# Substitutions in a minibinder against a Sphingomonas Mor domain protein

The target was a Mor transcription activator domain-containing protein from Sphingomonas.

Target sequence: MTRDTARSEQIEDVIHVIGSKNFMKLCEALGGTNVYVPKVISPNNVIRAAIGEKAAGLLSEYFSSTVLRLPKAHTRRQKVIELALSGQMTVAEAALACDYSERRVYQLLAAQKKDDNQLDLFA

Its binding site was a mostly helical surface, with acidic side chains on either side of a hydrophobic patch. The binder was a 91-residue minibinder that faced this site with its second and third helices.

Starting binder sequence: SEEVDRLEELANRVMRAMAEEASTPEDKFHASAFTMLANRFVRRLRREPSRRDLRQFLNLARKQRKRFSKLPKTKRELEKLIKELEKILAQ

Structure prediction before any mutation:
């Protein structure tokens, strides 16, 4: 079991409990850090500030006294491309998760492939 | 191990009681969360013994006993799981 696999499992479990939108907000506020989840969420707690009282309460209930290893926040563009290419979901599912239309995601994927092919305009 | 097999059996009994008694959307959500996390703990413990994981599993069970205190079968099965976890941790 690699370190990335254990982190993936933690992320999967957190998303199940607080939802993907709240997970994105958490990463935008605290991404790239190790965040301790207290047993009691105080009014001034940074988790509560990032995702609100209800979602912070769910984290406290299910993940208290653990350290969440949050990934660095990615741009919405980077995230939708990563999800669509992962093989773990469809383009439609990735678009919905990241607030894009399907057409926009296909445009982003096409642009990503063109960027990888520097000056090869005809391949 | 026999201890992990016993914990898995007790966790499955809780899940069956929740499936029988959880009727509101809120109760069903928390039953789903318990199912996911309990299965994760059993899998981790089967792979490698961990007193930290046992303690976290116990914390989960205790919080759900409080949440489901009005569901008699679910509460009863959670109490059995809690007692087994406490027994293992006391060793």
């Amino acid at each position: 079991m690699t370190r990335d696999t254990a982190r993936s499992e933690q992320i999967e479990d957190v998303i199940h409990v607080i939802g993907s939108k709240n997970f994105m907000k958490l990463c935008e506020a605290l991404g790239g850090t190790n965040v301790y989840v207290p047993k009691v969420i105080s009014p001034n707690n940074v988790i509560r500030a990032a995702i609100g009282e209800k979602a912070a309460g769910l984290l406290s209930e299910y993940f208290s006294s653990t350290v969440l290893r949050l990934p660095k926040a990615h741009t919405r563009r980077q995230k939708v491309i990563e999800l669509a290419l992962s093989g773990q979901m469809t383009v439609a599912e990735a678009a919905l998760a990241c607030d894009y239309s399907e057409r926009r995601v296909y445009q982003l994927l096409a642009a990503q492939k063109k960027d990888d092919n520097q000056l090869d305009l005809f391949a | 191990s026999e201890e992990v097999d016993r914990l898995e059996e007790l966790a499955n009994r809780v899940m069956r009681a929740m499936a029988e008694e959880a009727s509101t959307p809120e109760d069903k959500f928390h039953a789903s969360a318990f199912t996911m996390l309990a299965n994760r703990f059993v899998r981790r413990l089967r792979r490698e013994p961990s007193r930290r994981d046992l303690r976290q599993f116990l914390n989960l069970a205790r919080k759900q006993r409080k949440r489901f205190s009005k569901l008699p079968k679910t509460k009863r099965e959670l109490e059995k799981l809690i007692k087994e976890l406490e027994k293992i941790l006391a060793q």

In the starting model, binder helix 2 lay across target E9, E12, D13, H16 and V17 and also reached L58, Y62 and F63. Helix 3 met target S60, E61, Y62 and S64. All structures and binding effects described here were computed, not measured.

Each mutant was compared with its parent, the best design at that point. Substitutions always refer to the binder.

## R40A

Binder R40, in helix 2, lay against target E9 and formed salt bridges with E9, E12 and D13. It was cut back to alanine. The predicted outcome of R40A was a strongly destabilized complex.

The mutant could not be placed reliably on the target. Losing the positive charge probably left the acidic cluster without its main partner, and R40 was kept.

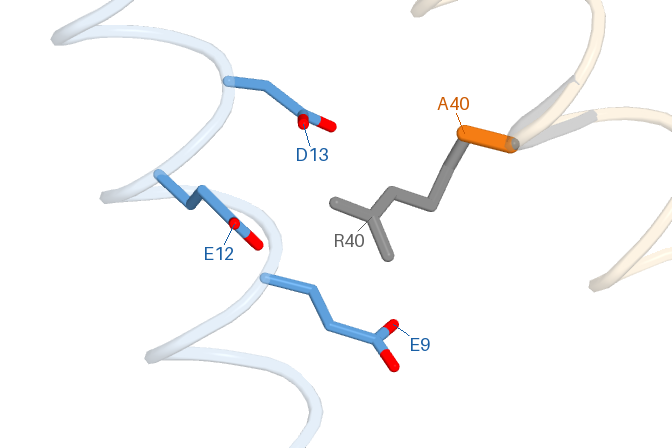
R40A overlaid on the parent's pose near target E9, E12 and D13, with the old side chain in gray, the new one in orange and target residues in blue. The close-ups each come from a single predicted structure, whose polar contacts are dashed; the text goes by what most predictions agree on, which may be fewer bonds.

## Q56R

Binder Q56, in helix 3, only grazed target S64, S65 and T66. With arginine in its place, binding was predicted to be comparable.

R56 brushed target S65 and T66, while binder K63 lost its hydrogen bond to the target S60 backbone and its packing against E61. These uncharged neighbours presumably offered arginine little, and the substitution was not carried forward.

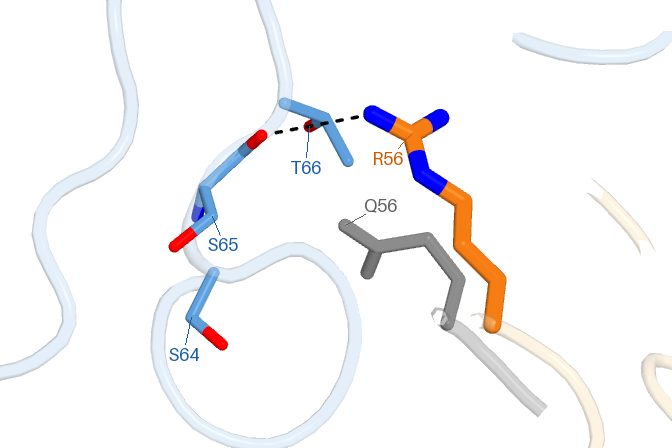
Q56R beside target S64, S65 and T66.

## Q64Y

Binder Q64, in helix 3, hydrogen-bonded to target E61 and rested against Y62. In the Q64Y mutant, modelled binding was far weaker than in the parent.

No dependable bound arrangement emerged. A rigid aromatic ring may have been too large to fit there while preserving the hydrogen bond, so glutamine stayed.

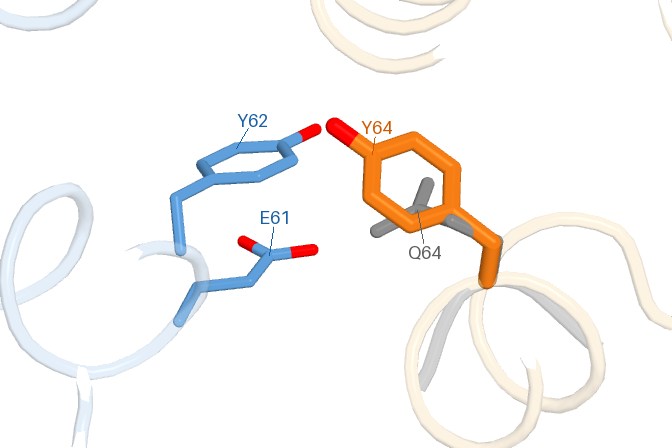
Q64Y overlaid on the parent's pose, with target E61 and Y62.

## R67W

Binder R67, in helix 3, formed a salt bridge with target E61 and was replaced by tryptophan. The computed outcome was a less stable complex.

The mutant's position on the target was uncertain. Tryptophan cannot form a salt bridge, and its broad ring apparently did not make up the loss. The parent was retained.

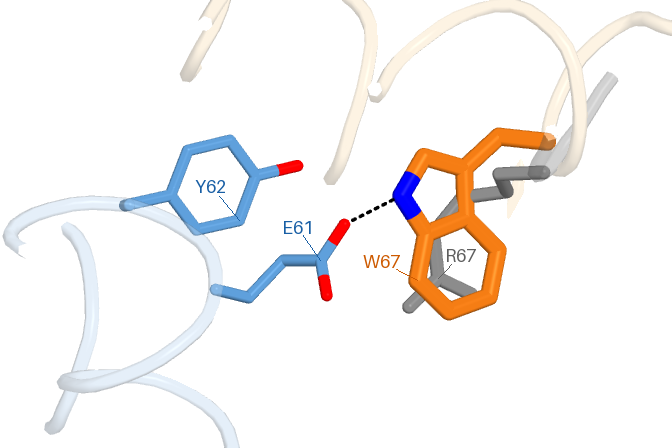
R67W near target E61 and Y62.

## H30M

Binder H30, in helix 2, both packed against target Y62 and hydrogen-bonded to it. With methionine substituted, binding was expected to be much poorer.

The new contacts could not be assigned with confidence. Methionine offers hydrophobic surface but is a poor hydrogen-bonding partner, which suggested that packing alone was insufficient here. H30 stayed.

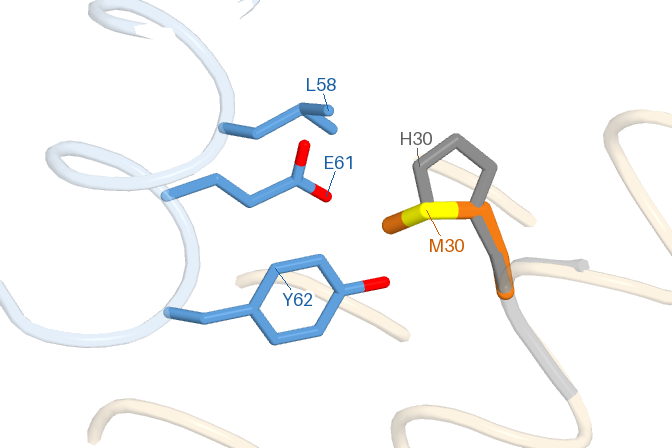
H30M superposed on the parent's pose, with target L58, E61 and Y62.

## A33Y

Binder A33, in helix 2, touched target Y62. In the A33Y mutant, predicted binding was far weaker than in the parent.

The model gave no trustworthy placement. Position 33 sat in the middle of the interface, where a tyrosine ring probably needed more room than the target allowed. The mutant was dropped.

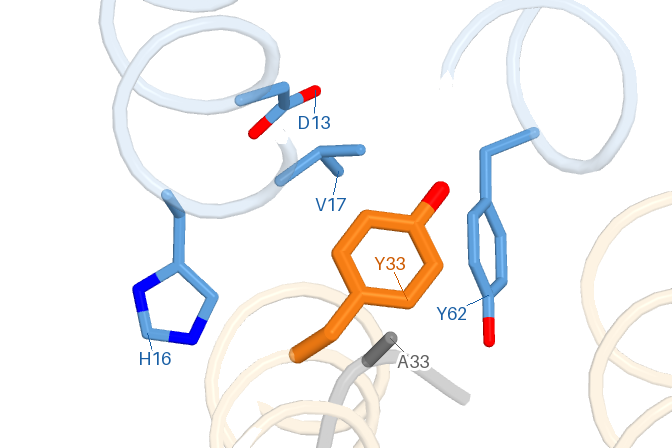
A33Y among target D13, H16, V17 and Y62.

## R67H

Binder R67, the salt-bridge partner of target E61, was changed to histidine. This substitution was predicted to destabilize the complex.

The bound geometry was unresolved. Histidine is shorter than arginine and mostly uncharged at neutral pH, so it probably could not maintain the pairing. Arginine was kept.

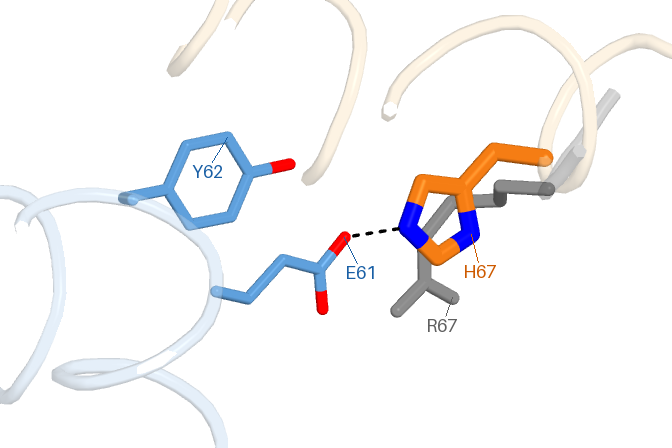
R67H beside target E61 and Y62.

## R40Q

Binder R40, which bridged to target E9, E12 and D13, was replaced by glutamine. With this change, computed binding was much poorer.

No reliable set of contacts was obtained. Glutamine can donate hydrogen bonds but carries no charge, so polarity alone seemed inadequate for this acidic cluster. The parent stood.

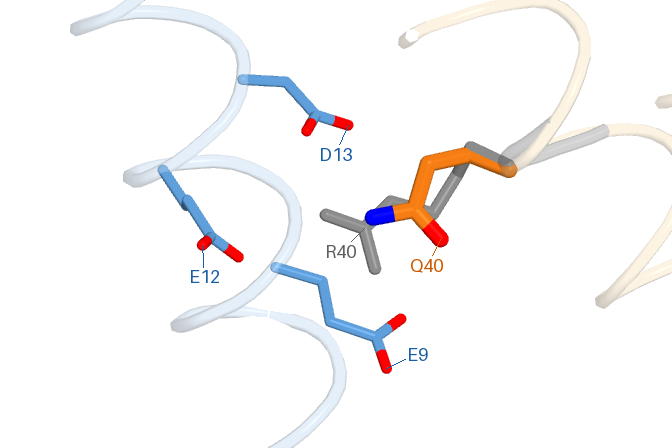
R40Q overlaid on the parent's pose, facing target E9, E12 and D13.

## Q64N

Binder Q64, in contact with target E61 and Y62, was shortened to asparagine. In this mutant, modelled binding was weaker than in the parent.

Its docking remained uncertain. Asparagine keeps the amide but is one methylene shorter, and may have struggled to reach target E61. The penalty was smaller than with tyrosine, but glutamine was still preferred and kept.

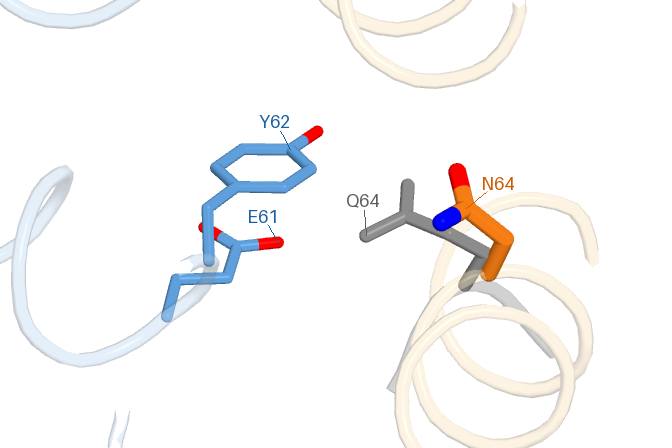
Q64N next to target E61 and Y62.

## H30A

Binder H30, with its packing and hydrogen bond to target Y62, was reduced to alanine. The predicted outcome was a severely destabilized complex.

The binder had no well-defined place on the target. A methyl group could probably replace neither of the ring's interactions, and the substitution was discarded.

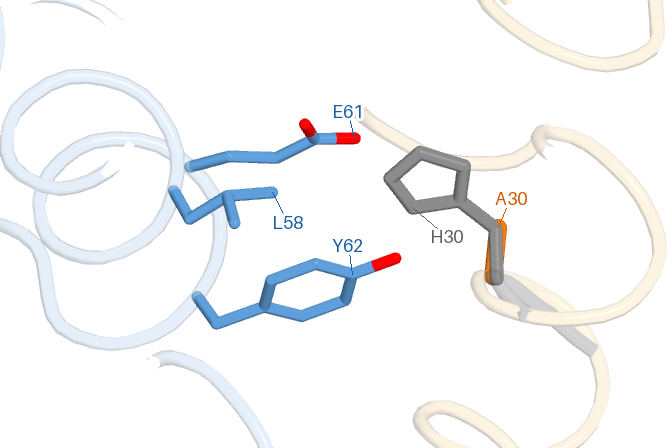
H30A superposed on the parent's pose, near target L58, E61 and Y62.

## R40K

Binder R40, paired with target E9, E12 and D13, was exchanged for lysine. With R40K, binding was expected to be much poorer.

Although the charge was preserved, no convincing complex emerged. Together with the alanine and glutamine results, this suggested a need for arginine's reach and its broad guanidinium group, which can engage several carboxylates at once. R40 remained.

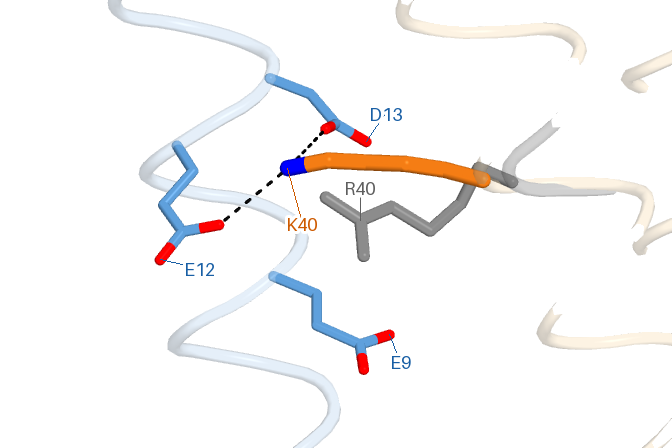
R40K facing target E9, E12 and D13.

## H30W

Binder H30, the hydrogen-bonding neighbour of target Y62, was enlarged to tryptophan. In this mutant, computed binding was far weaker than in the parent.

Its contacts were too uncertain to interpret. Tryptophan has both a ring and a hydrogen-bond donor, so histidine's particular size and nitrogen placement seemed to matter, as the methionine and alanine results also allowed. Histidine was retained.

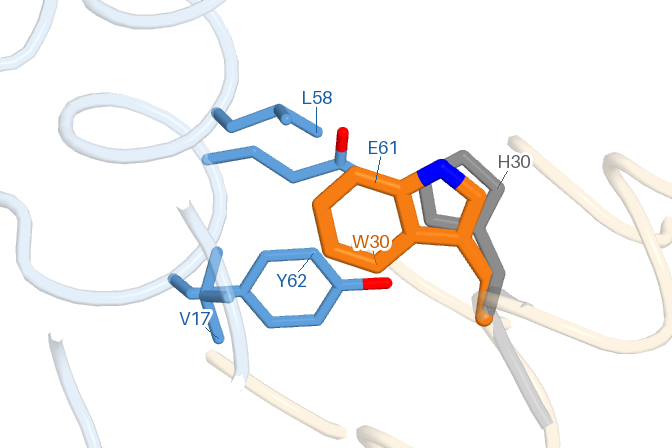
H30W overlaid on the parent's pose, with target V17, L58, E61 and Y62.

## A33I

Binder A33, whose methyl group met target Y62, was changed to isoleucine. The predicted outcome was a much more stable complex.

I33 kept the contact with target Y62 and also reached V17. Its branched aliphatic side chain probably filled hydrophobic space that alanine had left open, without the crowding suspected for tyrosine. The A33I mutant became the parent.

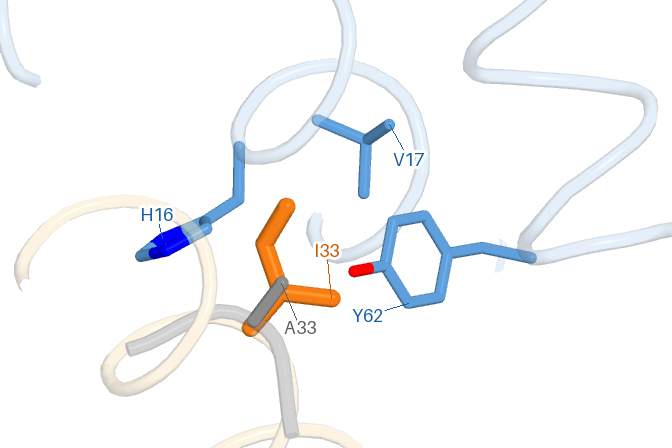
A33I among target H16, V17 and Y62.

## H30M revisited

In the new parent, binder H30 still lay against target Y62 and hydrogen-bonded to it. When methionine was introduced here, predicted binding was again much poorer.

As before, the mutant could not be docked with confidence. The added packing from I33 apparently did not replace what histidine supplied, so the parent continued with A33I alone.

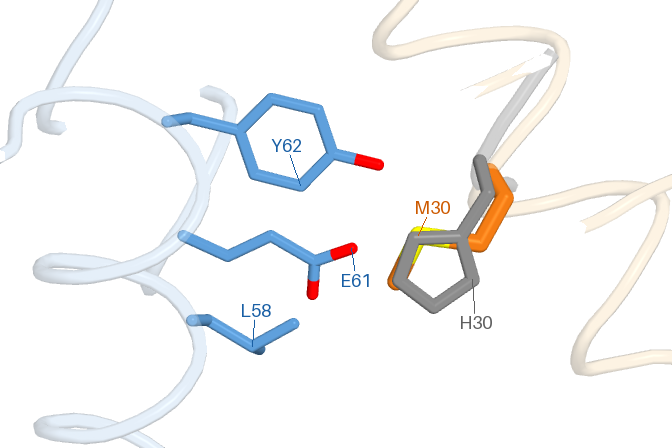
H30M near target L58, E61 and Y62.

## M36Y

Binder M36, in helix 2, rested against target D13 and H16. In the M36Y mutant, modelled binding was stronger than in the parent.

Y36 kept both contacts and added a hydrogen bond to target D13. Binder R40 gained a hydrogen bond to the target E9 backbone, and binder R44 formed salt bridges with target E9 and D13. In exchange, binder F29 lost contact with target V17, binder L37 with target F63, and binder S32 no longer hydrogen-bonded to target H16.

Tyrosine probably suited this partly polar surface by combining a flat packing face with a hydroxyl, though the neighbouring rearrangements may have contributed. A33I/M36Y became the parent.

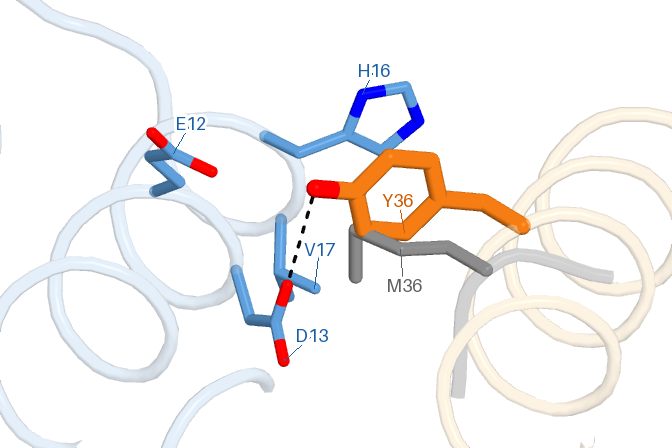
M36Y beside target E12, D13, H16 and V17.

## D53R

Binder D53, in helix 3, had no persistent contact with the target and was changed to arginine. The computed stability of the complex was essentially unchanged.

R53 touched target M1 and formed a salt bridge with E9. However, the hydrogen bonds from binder Y36 to target D13 and from binder R40 to the target E9 backbone disappeared. The gains and losses may have cancelled, and D53R was not adopted.

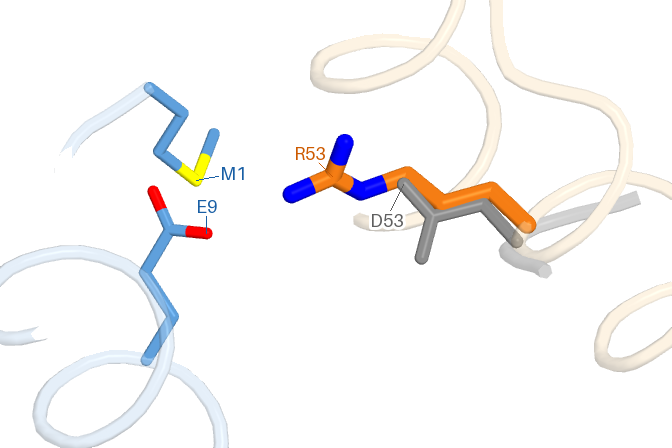
D53R with target M1 and E9.

## R67D

Binder R67, still paired with target E61, was replaced by aspartate. With this charge reversal, binding was predicted to be poorer.

D67 placed a negative charge close to target E61. Elsewhere, binder Y36 gained packing against target E12 but lost its hydrogen bond to D13. Binder R40 traded its hydrogen bond to the target E9 backbone for a salt bridge with that residue, and gained packing against D13.

The missing salt bridge to target E61 was the likeliest cause, since tryptophan and histidine also fared worse, and repulsion may have played a part. R67 was kept.

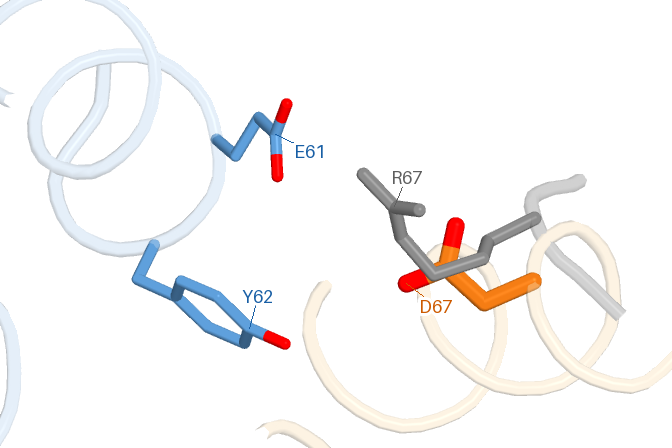
R67D near target E61 and Y62.

## The resulting design

The best design overall was A33I/M36Y, which had a confidently modelled interface and was predicted to bind far better than the starting design.

Final binder sequence: SEEVDRLEELANRVMRAMAEEASTPEDKFHASIFTYLANRFVRRLRREPSRRDLRQFLNLARKQRKRFSKLPKTKRELEKLIKELEKILAQ

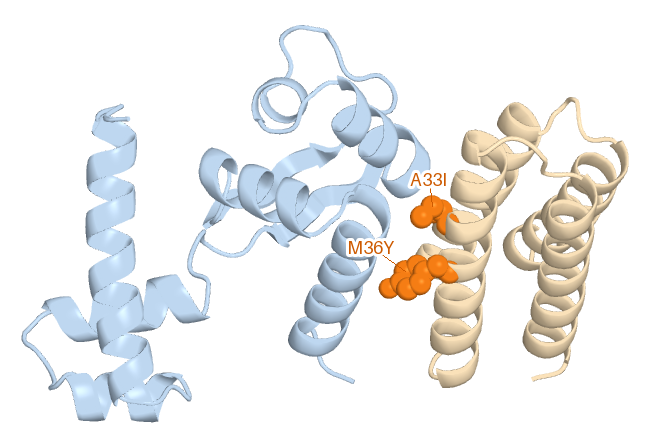
The whole final complex, with the target in pale blue, the binder in pale orange and the A33I/M36Y side chains as orange spheres.

## What the predictions favored for this target

At the centre of the site, the predictions favored a close fit around target Y62. Binder H30 and Q64 supplied packing and hydrogen bonds, while I33, L37 and L60 added hydrophobic contact and F29 covered nearby target L58. Position 33 did best with a medium-sized aliphatic side chain spanning target V17 and Y62. At position 36, they favored tyrosine, which could lie against target D13 and H16 while hydrogen-bonding to D13.

The acidic flanks favored arginine. In the final model, binder R40 paired with target E12 and D13, binder R44 with target E9 and D13, binder R47 with target E9, and binder R67 with target E61. R44 and R47 were never varied, and extra arginines at binder positions 53 and 56 brought no predicted gain.

The predictions argued against large aromatic side chains at binder positions 30, 33 and 64, against a nonpolar replacement for H30, and against removing the positive charge at 40 or 67. Even the conservative R40K and Q64N were disfavored, suggesting that side-chain length and shape mattered here alongside charge and polarity.